A minibinder against a putative conserved protein from Rhizobium

The starting design was a 66-residue helical minibinder set against a putative conserved protein from Rhizobium, possibly just one domain of it.

Target: MDRKAFYDTLRGSVLFPNGFSTDQVKGIEALLDAAKSLAADEMAYVLATAYHETATTMEPIAEYGKGKGRKYGVPGRNGGQVPYGRGFVQTTWDPNYERTDRELGLGGRLIASYNLLLTDIAIAAQPRAYSPPILPRIPPEE

Starting binder: MSPEEGERLAAELLRAYRRARSAGELLRRIRRVLERYRGRFSPPDKSRLLNMIIRLLEEFERRGRR

Predicted structure:
């Protein structure tokens, strides 16, 4: 990815009408670093998913309301932590936190602290095979 | 936005990609296309649009390395 071209094309566009905050740049850079070995289609999916799931902030955020009123919004089986949505892809539910810990090779660090997906941006930015697609992948192309 | 508008937008972006001879020209052409559709994007449309633009930028970078 030519990162200068990315920022110059999108700054002030309908997608980033106020340009890029320092926090957005940190998030975008972490995602691009984590995706640098991916094919173009996969990199585009990672960034577009984060754009949608973080409500355009491009930061690893906690879901609004932190699970209040949701089935997953109660203390779970991993130290009483509540498995509400966290991070660029909004990881939710105890089994998905457990799977993420295993797939990323974290050795129990994530199940010990779900908030790792809020505080460690490099970990939060790692691509996930189990992340649900948010939009159909259908821009017309050749 | 309607499916028909989405197809038209994608065709215009592909045309911009094919015609641009520099990164600066590509940027200018993309921004011009986006202005024609200003105010017509729902949140899912915006994510789809971001996906398309990233793919075009990646493909343009590869084209320039040849």
């Amino acid at each position: 990815m030519d990162r200068k071209a990315f920022y110059d094309t999108l700054r002030g566009s309908v997608l980033f009408p106020n340009g890029f905050s320092t926090d957005q740049v940190k998030g975008i850079e972490a995602l691009l670093d984590a995706a640098k070995s991916l094919a173009a289609d996969e990199m585009a999916y990672v960034l577009a998913t984060a754009y949608h799931e973080t409500a355009t902030t491009m930061e690893p955020i906690a879901e609004y309301g932190k699970g209040k009123g949701r089935k997953y919004g109660v203390p779970g089986r991993n130290g009483g932590q509540v498995p509400y949505g966290r991070g660029f892809v909004q990881t939710t539910w105890d089994p998905n936190y457990e799977r993420t810990d295993r797939e990323l090779g974290l050795g129990g660090r994530l199940i010990a602290s779900y908030n790792l997906l809020l505080t460690d941006i490099a970990i939060a930015a790692q691509p996930r095979a189990y992340s649900p697609p948010i939009l159909p992948r259908i821009p017309p192309e050749e | 936005m309607s499916p028909e508008e989405g197809e038209r937008l994608a065709a215009e972006l592909l045309r911009a990609y094919r015609r641009a001879r520099s990164a600066g020209e590509l940027l200018r052409r993309i921004r011009r296309v986006l202005e024609r559709y200003r105010g017509r994007f729902s949140p899912p449309d915006k994510s789809r649009l971001l996906n398309m633009i990233i793919r075009l930028l990646e493909e343009f970078e590869r084209r320039g390395r040849r």

The binder's third helix made most of the contact. Its Lys46, Leu49 and Leu50 gathered around target Leu15, while Ile53, Ile54 and Leu57 covered a hydrophobic patch including target Phe6, Leu10 and Leu47. Farther along, binder Glu58 and Glu61 hydrogen-bonded to the backbone of target Met1. From the second helix, Leu27, Ile30 and Arg31 met the target around Thr9.

All structures and effects on binding here are computational judgments from a prediction model, not measurements. Each candidate carried edits to the current lead, initially the starting design, and those edits were kept only if it ranked better.

The first candidate changed Leu50 to Ile and Asn51 to Met, and ranked far worse. Leu50 had rested against target Leu15 and Tyr51, and Asn51 against target Ala44. No reliable pose emerged, so neither the earlier branching of isoleucine nor the length of methionine could be singled out.

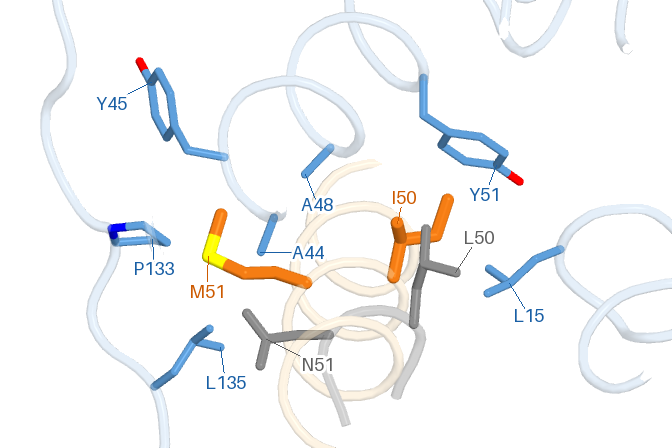
Leu50 to Ile and Asn51 to Met near target Leu15, Ala44 and Tyr51, with old side chains gray, new ones orange and target residues blue. Each close-up shows one of several predicted models, with close polar atoms joined by dashes; a bond that most other predictions lack is treated as absent in the text.

Ile30 to His with Asn51 to Val also scored far below the lead. Ile30 had packed against target Thr9, where a polar ring may fit poorly, and valine removed the amide beside target Ala44. The binder could not be placed confidently enough to check either idea.

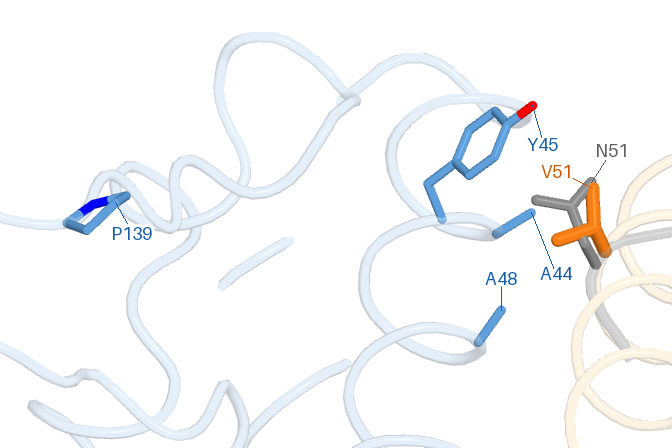
Asn51 to Val near target Ala44, Tyr45 and Ala48.

With Leu34 to Met and Leu57 to Lys, the modelled interaction got much weaker. Met34, in the second helix, drew closer to target Ser13, but Lys57 left target Phe6 for Ala5. The pose shifted, and binder Arg31 and Glu58 each lost a hydrogen bond. A charge may be unwelcome beside that aromatic ring.

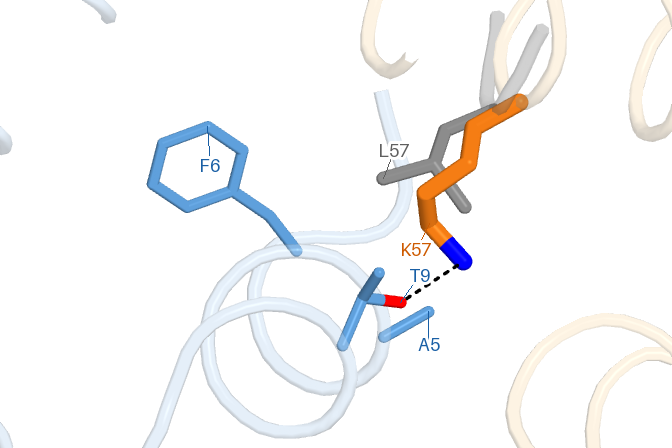
Leu57 to Lys near target Ala5, Phe6 and Thr9.

Arg48 to Leu and Leu57 to Asn were predicted to diminish binding sharply. Arg48 had only grazed target Leu135 and Ile138, and neither replacement held a steady contact. Binder Ile53 lost target Leu10, and Glu61 came near the like-charged target Asp2. Asparagine was plausibly too short and polar to cover target Phe6.

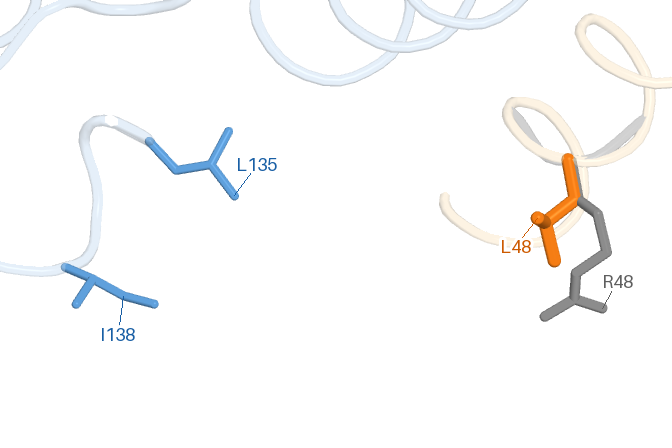
Arg48 to Leu near target Leu135 and Ile138.

Next came Arg55 to Ile and Gly64 to Glu, which ranked better and became the current lead. Ile55 touched target Asp41 and Ala44, as arginine had, and position 64 remained without a steady partner. The contacts did not explain the gain, though glutamate generally suits a helix better than glycine.

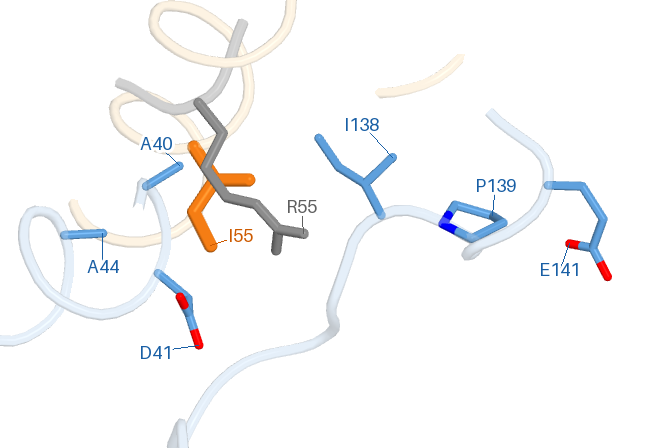
Arg55 to Ile near target Asp41 and Ala44.

A candidate with Leu50 to Val and Leu57 to Met fell far below the new lead. No dependable pose was found. Valine may have been too short to reach target Leu15 and Tyr51, while methionine replaced a leucine lying against target Met1 and Phe6.

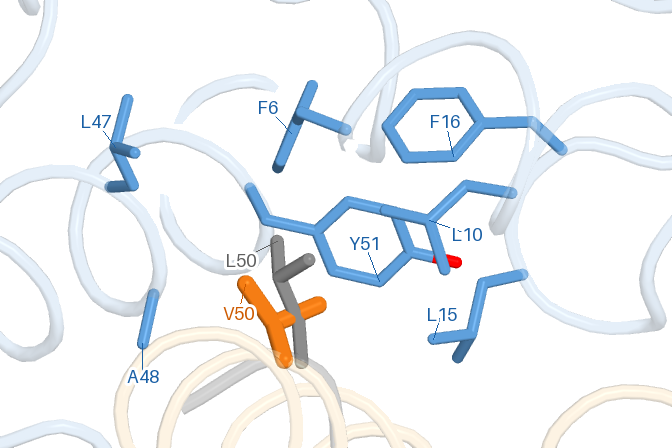
Leu50 to Val near target Leu15 and Tyr51.

Leu34 to Phe with Leu50 to Arg was predicted to bind much more weakly. The binder's placement was again uncertain. Phenylalanine added bulk near target Ser13, and arginine brought charge to the nonpolar contact with target Leu15. Three different replacements of Leu50 had now fared badly, though each had a companion edit.

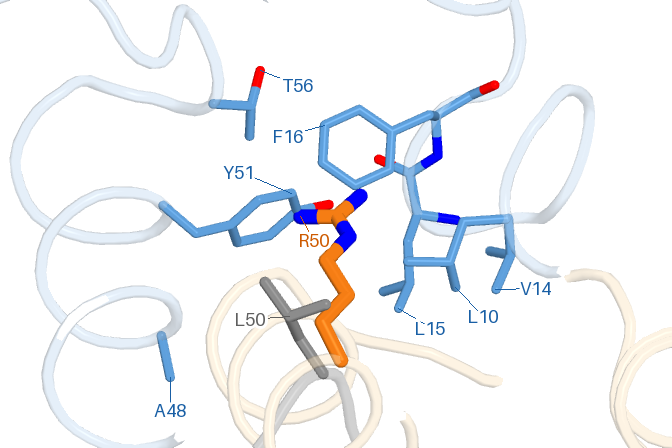
Leu50 to Arg near target Leu15 and Tyr51, with the variant laid onto the earlier design's pose.

Changing Lys46 to Asn and Glu61 to Tyr gave a far worse ranking. Lysine's long chain had lain along target Leu15 and Tyr51, and glutamate had hydrogen-bonded to target Met1. Both ends of the third helix may have lost their grip, but there was no trustworthy pose to inspect.

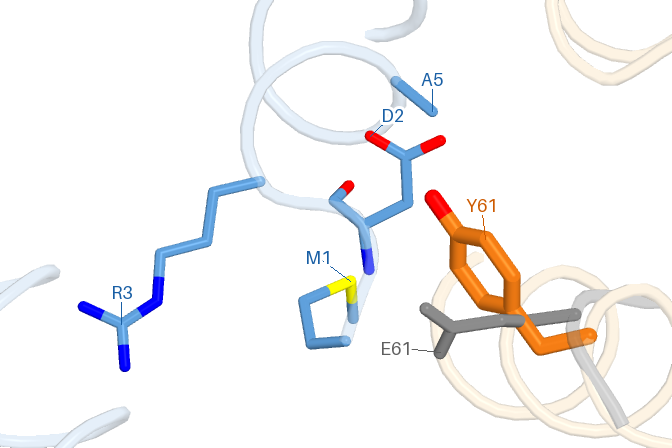
Glu61 to Tyr near target Met1 and Asp2, with the variant overlaid on the earlier design's pose.

Ile30 to Tyr and Ile54 to Val made the modelled interaction far weaker. Tyr30 still met target Thr9. Val54 kept target Met1, Phe6, Ala44 and Leu47 and added Met43, while binder Leu50 gained target Phe6. These contacts offered no clear reason for the drop.

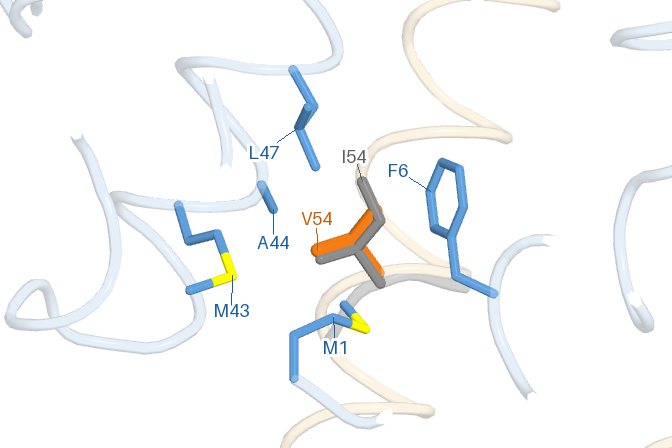
Ile54 to Val among target Met1, Phe6, Met43, Ala44 and Leu47.

The pairing of Leu14 to Lys with Leu57 to Phe scored below the lead. Lys14 reached from the first helix to hydrogen-bond with the backbone of target Pro139. Phe57 kept target Phe6 but traded Met1 for Ala5 and Thr9. Other contacts appeared too, a reminder that touching more need not mean fitting better.

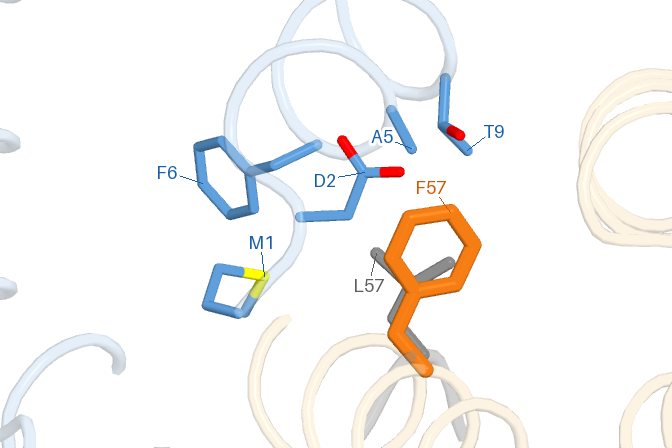
Leu57 to Phe near target Met1, Ala5, Phe6 and Thr9.

Arg31 to Tyr with Glu59 to Ile ranked much worse. Arginine had hydrogen-bonded to the backbone of target Thr9 and Arg11, whereas tyrosine only brushed target Gly12. Position 59 swapped a glancing contact with target Ala40 for one with Ile138. The lost hydrogen bonds seemed the likelier cause, since arginine can donate to several backbone carbonyls at once.

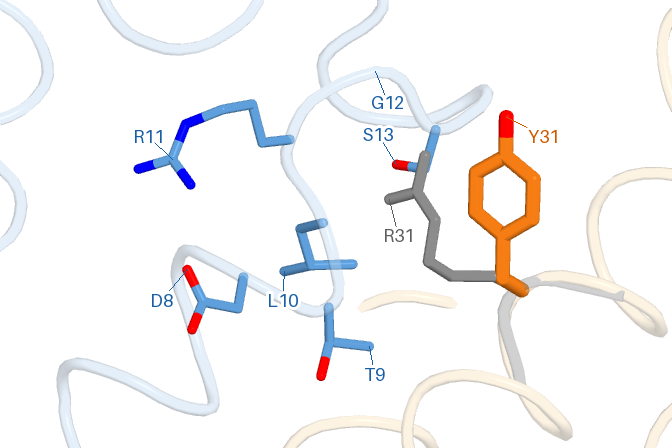
Arg31 to Tyr near target Thr9, Arg11 and Gly12.

Leu27 to Met and Leu57 to Ile left predicted binding about the same, and were not kept. Met27 preserved the contacts with target Asp8 and Thr9, and Ile57 held target Met1 while exchanging Phe6 for Ala5. Nonpolar character at 57 may therefore matter more than touching Phe6 itself.

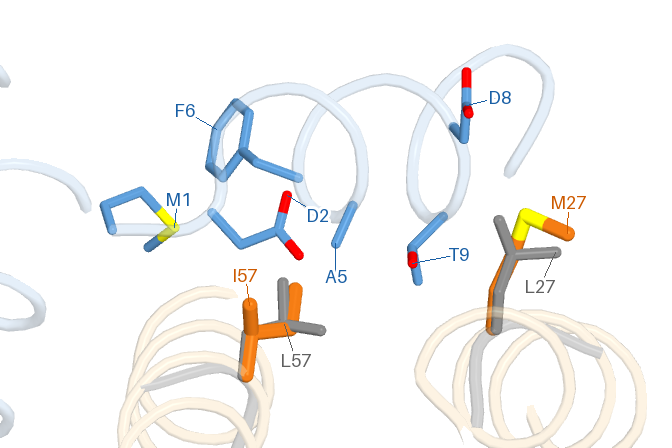
Leu57 to Ile and Leu27 to Met near target Met1, Ala5, Phe6, Asp8 and Thr9.

Leu34 to Trp with Glu58 to Gln was predicted to weaken binding greatly. Trp34 pressed against target Thr9 and Ser13, perhaps displacing binder Ile30, which lost Thr9. The hydrogen bond from position 58 moved from the backbone of target Met1 to that of Ala40. Despite some gains elsewhere, binder Ile53 and Ile54 also lost contacts.

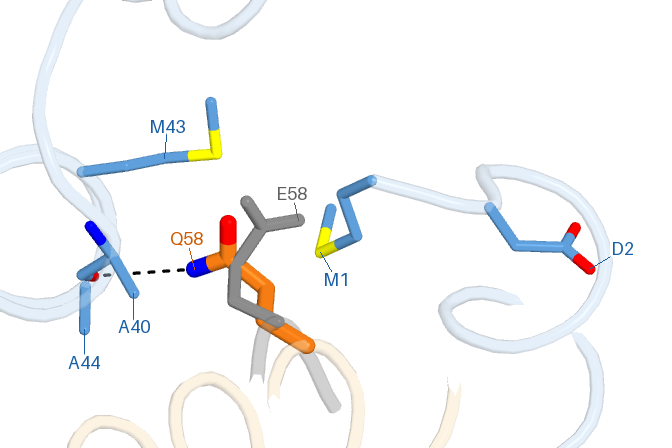
Glu58 to Gln near target Met1, Ala40 and Met43.

Leu27 to Gln, together with Ile54 to Val, scored above the lead and replaced it. Gln27 moved from target Asp8 and Thr9 to Ala5, and Val54 again added target Met43. Binder Glu59 settled against target Ala40, while Arg62 met target Ala39 and hydrogen-bonded to the backbone of Leu38. Valine was evidently acceptable here, suggesting that Tyr30 had been the trouble in its earlier pairing.

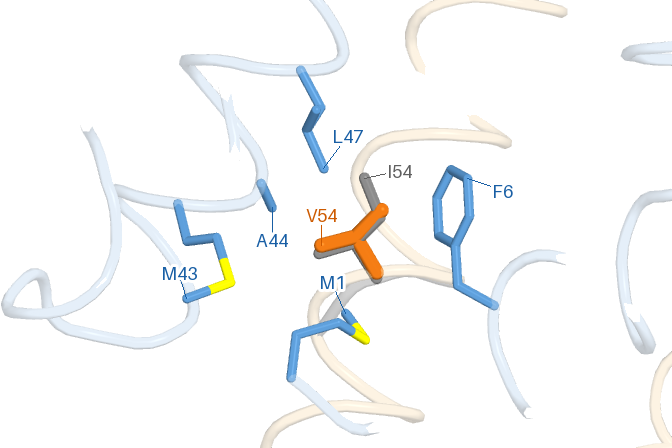
Ile54 to Val beside target Phe6, Met43, Ala44 and Leu47.

With Gln27 to Ile and Ser47 to Pro, the modelled interaction got stronger, and both edits entered the current lead. Ile27 touched target Ala5 and Asp8, and binder Leu57 gained Ala5. Serine had only skimmed the target, but Pro47 packed against target Tyr51, His52 and Leu135. Proline is tolerated in a helix's first turn, and its ring plausibly suited these aromatic and nonpolar neighbors.

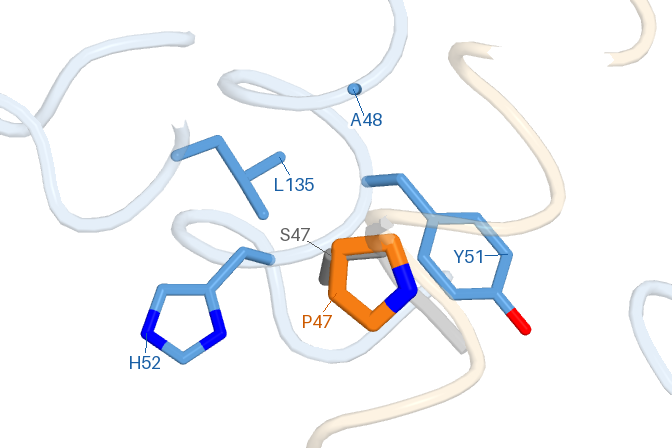
Ser47 to Pro near target Tyr51, His52 and Leu135.

Leu14 to Asn and Glu61 to Ile ranked far below that design. Position 14 had no steady target contact either way, although a polar residue there could disturb the binder's own fold. Ile61 still touched target Asp2 but gave up the hydrogen bonds to the backbone of target Met1 and Asp2, a likely cost.

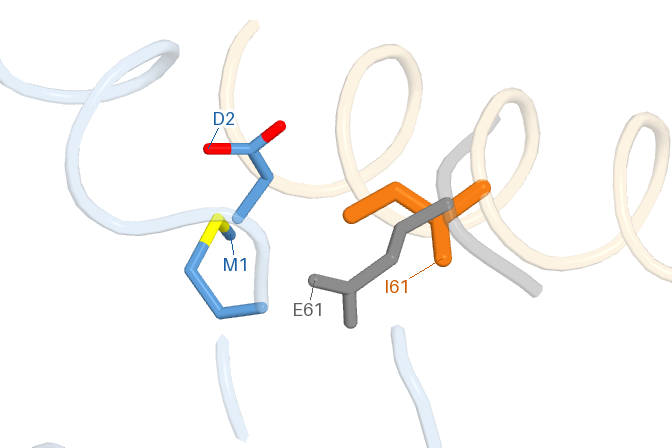
Glu61 to Ile near target Met1 and Asp2.

Met52 to Val with Arg62 to Ile scored about level with the lead, which stayed in place. Val52 gained target Ile138, while Ile62 lost arginine's contacts with target Leu38, Ala39 and Ala40. The changes may have offset each other, or both may have mattered little.

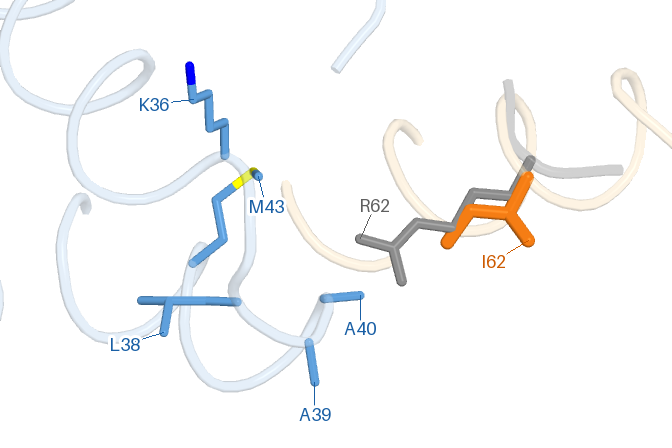
Arg62 to Ile near target Leu38, Ala39 and Ala40.

The best design overall carried Leu27 to Ile, Ser47 to Pro, Ile54 to Val, Arg55 to Ile and Gly64 to Glu. It ranked far better than the start, with a confidently predicted interface.

Final binder: MSPEEGERLAAELLRAYRRARSAGELIRRIRRVLERYRGRFSPPDKPRLLNMIVILLEEFERRERR

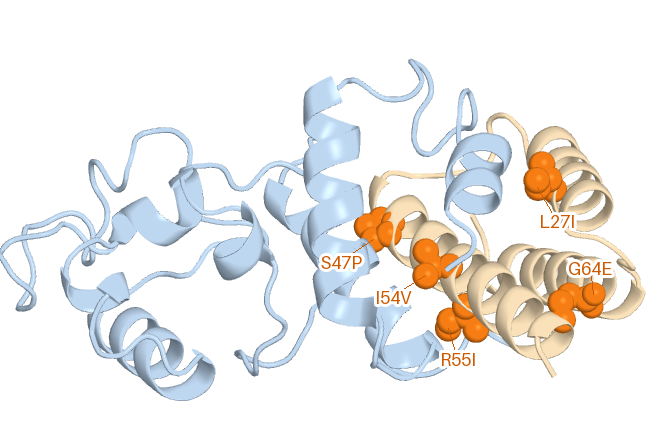
The whole final complex, with the target pale blue, the binder pale orange and side chains that differ from the start as orange spheres.

Because edits came in pairs, preferences at single positions remain inferences. The predictions favored a nonpolar face on the binder's third helix: Leu50 against target Leu15 and Tyr51, Val or Ile at 54 over target Phe6 and Leu47, and Leu or Ile at 57 near target Met1. They also favored designs with Pro47 beside target Tyr51 and His52, Ile55 by target Ala44, and Ile27 by target Ala5. Around that core, they favored keeping binder Ile30, Lys46 and Asn51, along with the hydrogen bonds from Arg31 to the target backbone around Thr9 and from Glu58 and Glu61 to the target's N-terminus. The changes to avoid, on these predictions, were replacing Leu50, putting polar or charged side chains at 57, adding bulk at 30 or 34, and giving up those backbone hydrogen bonds.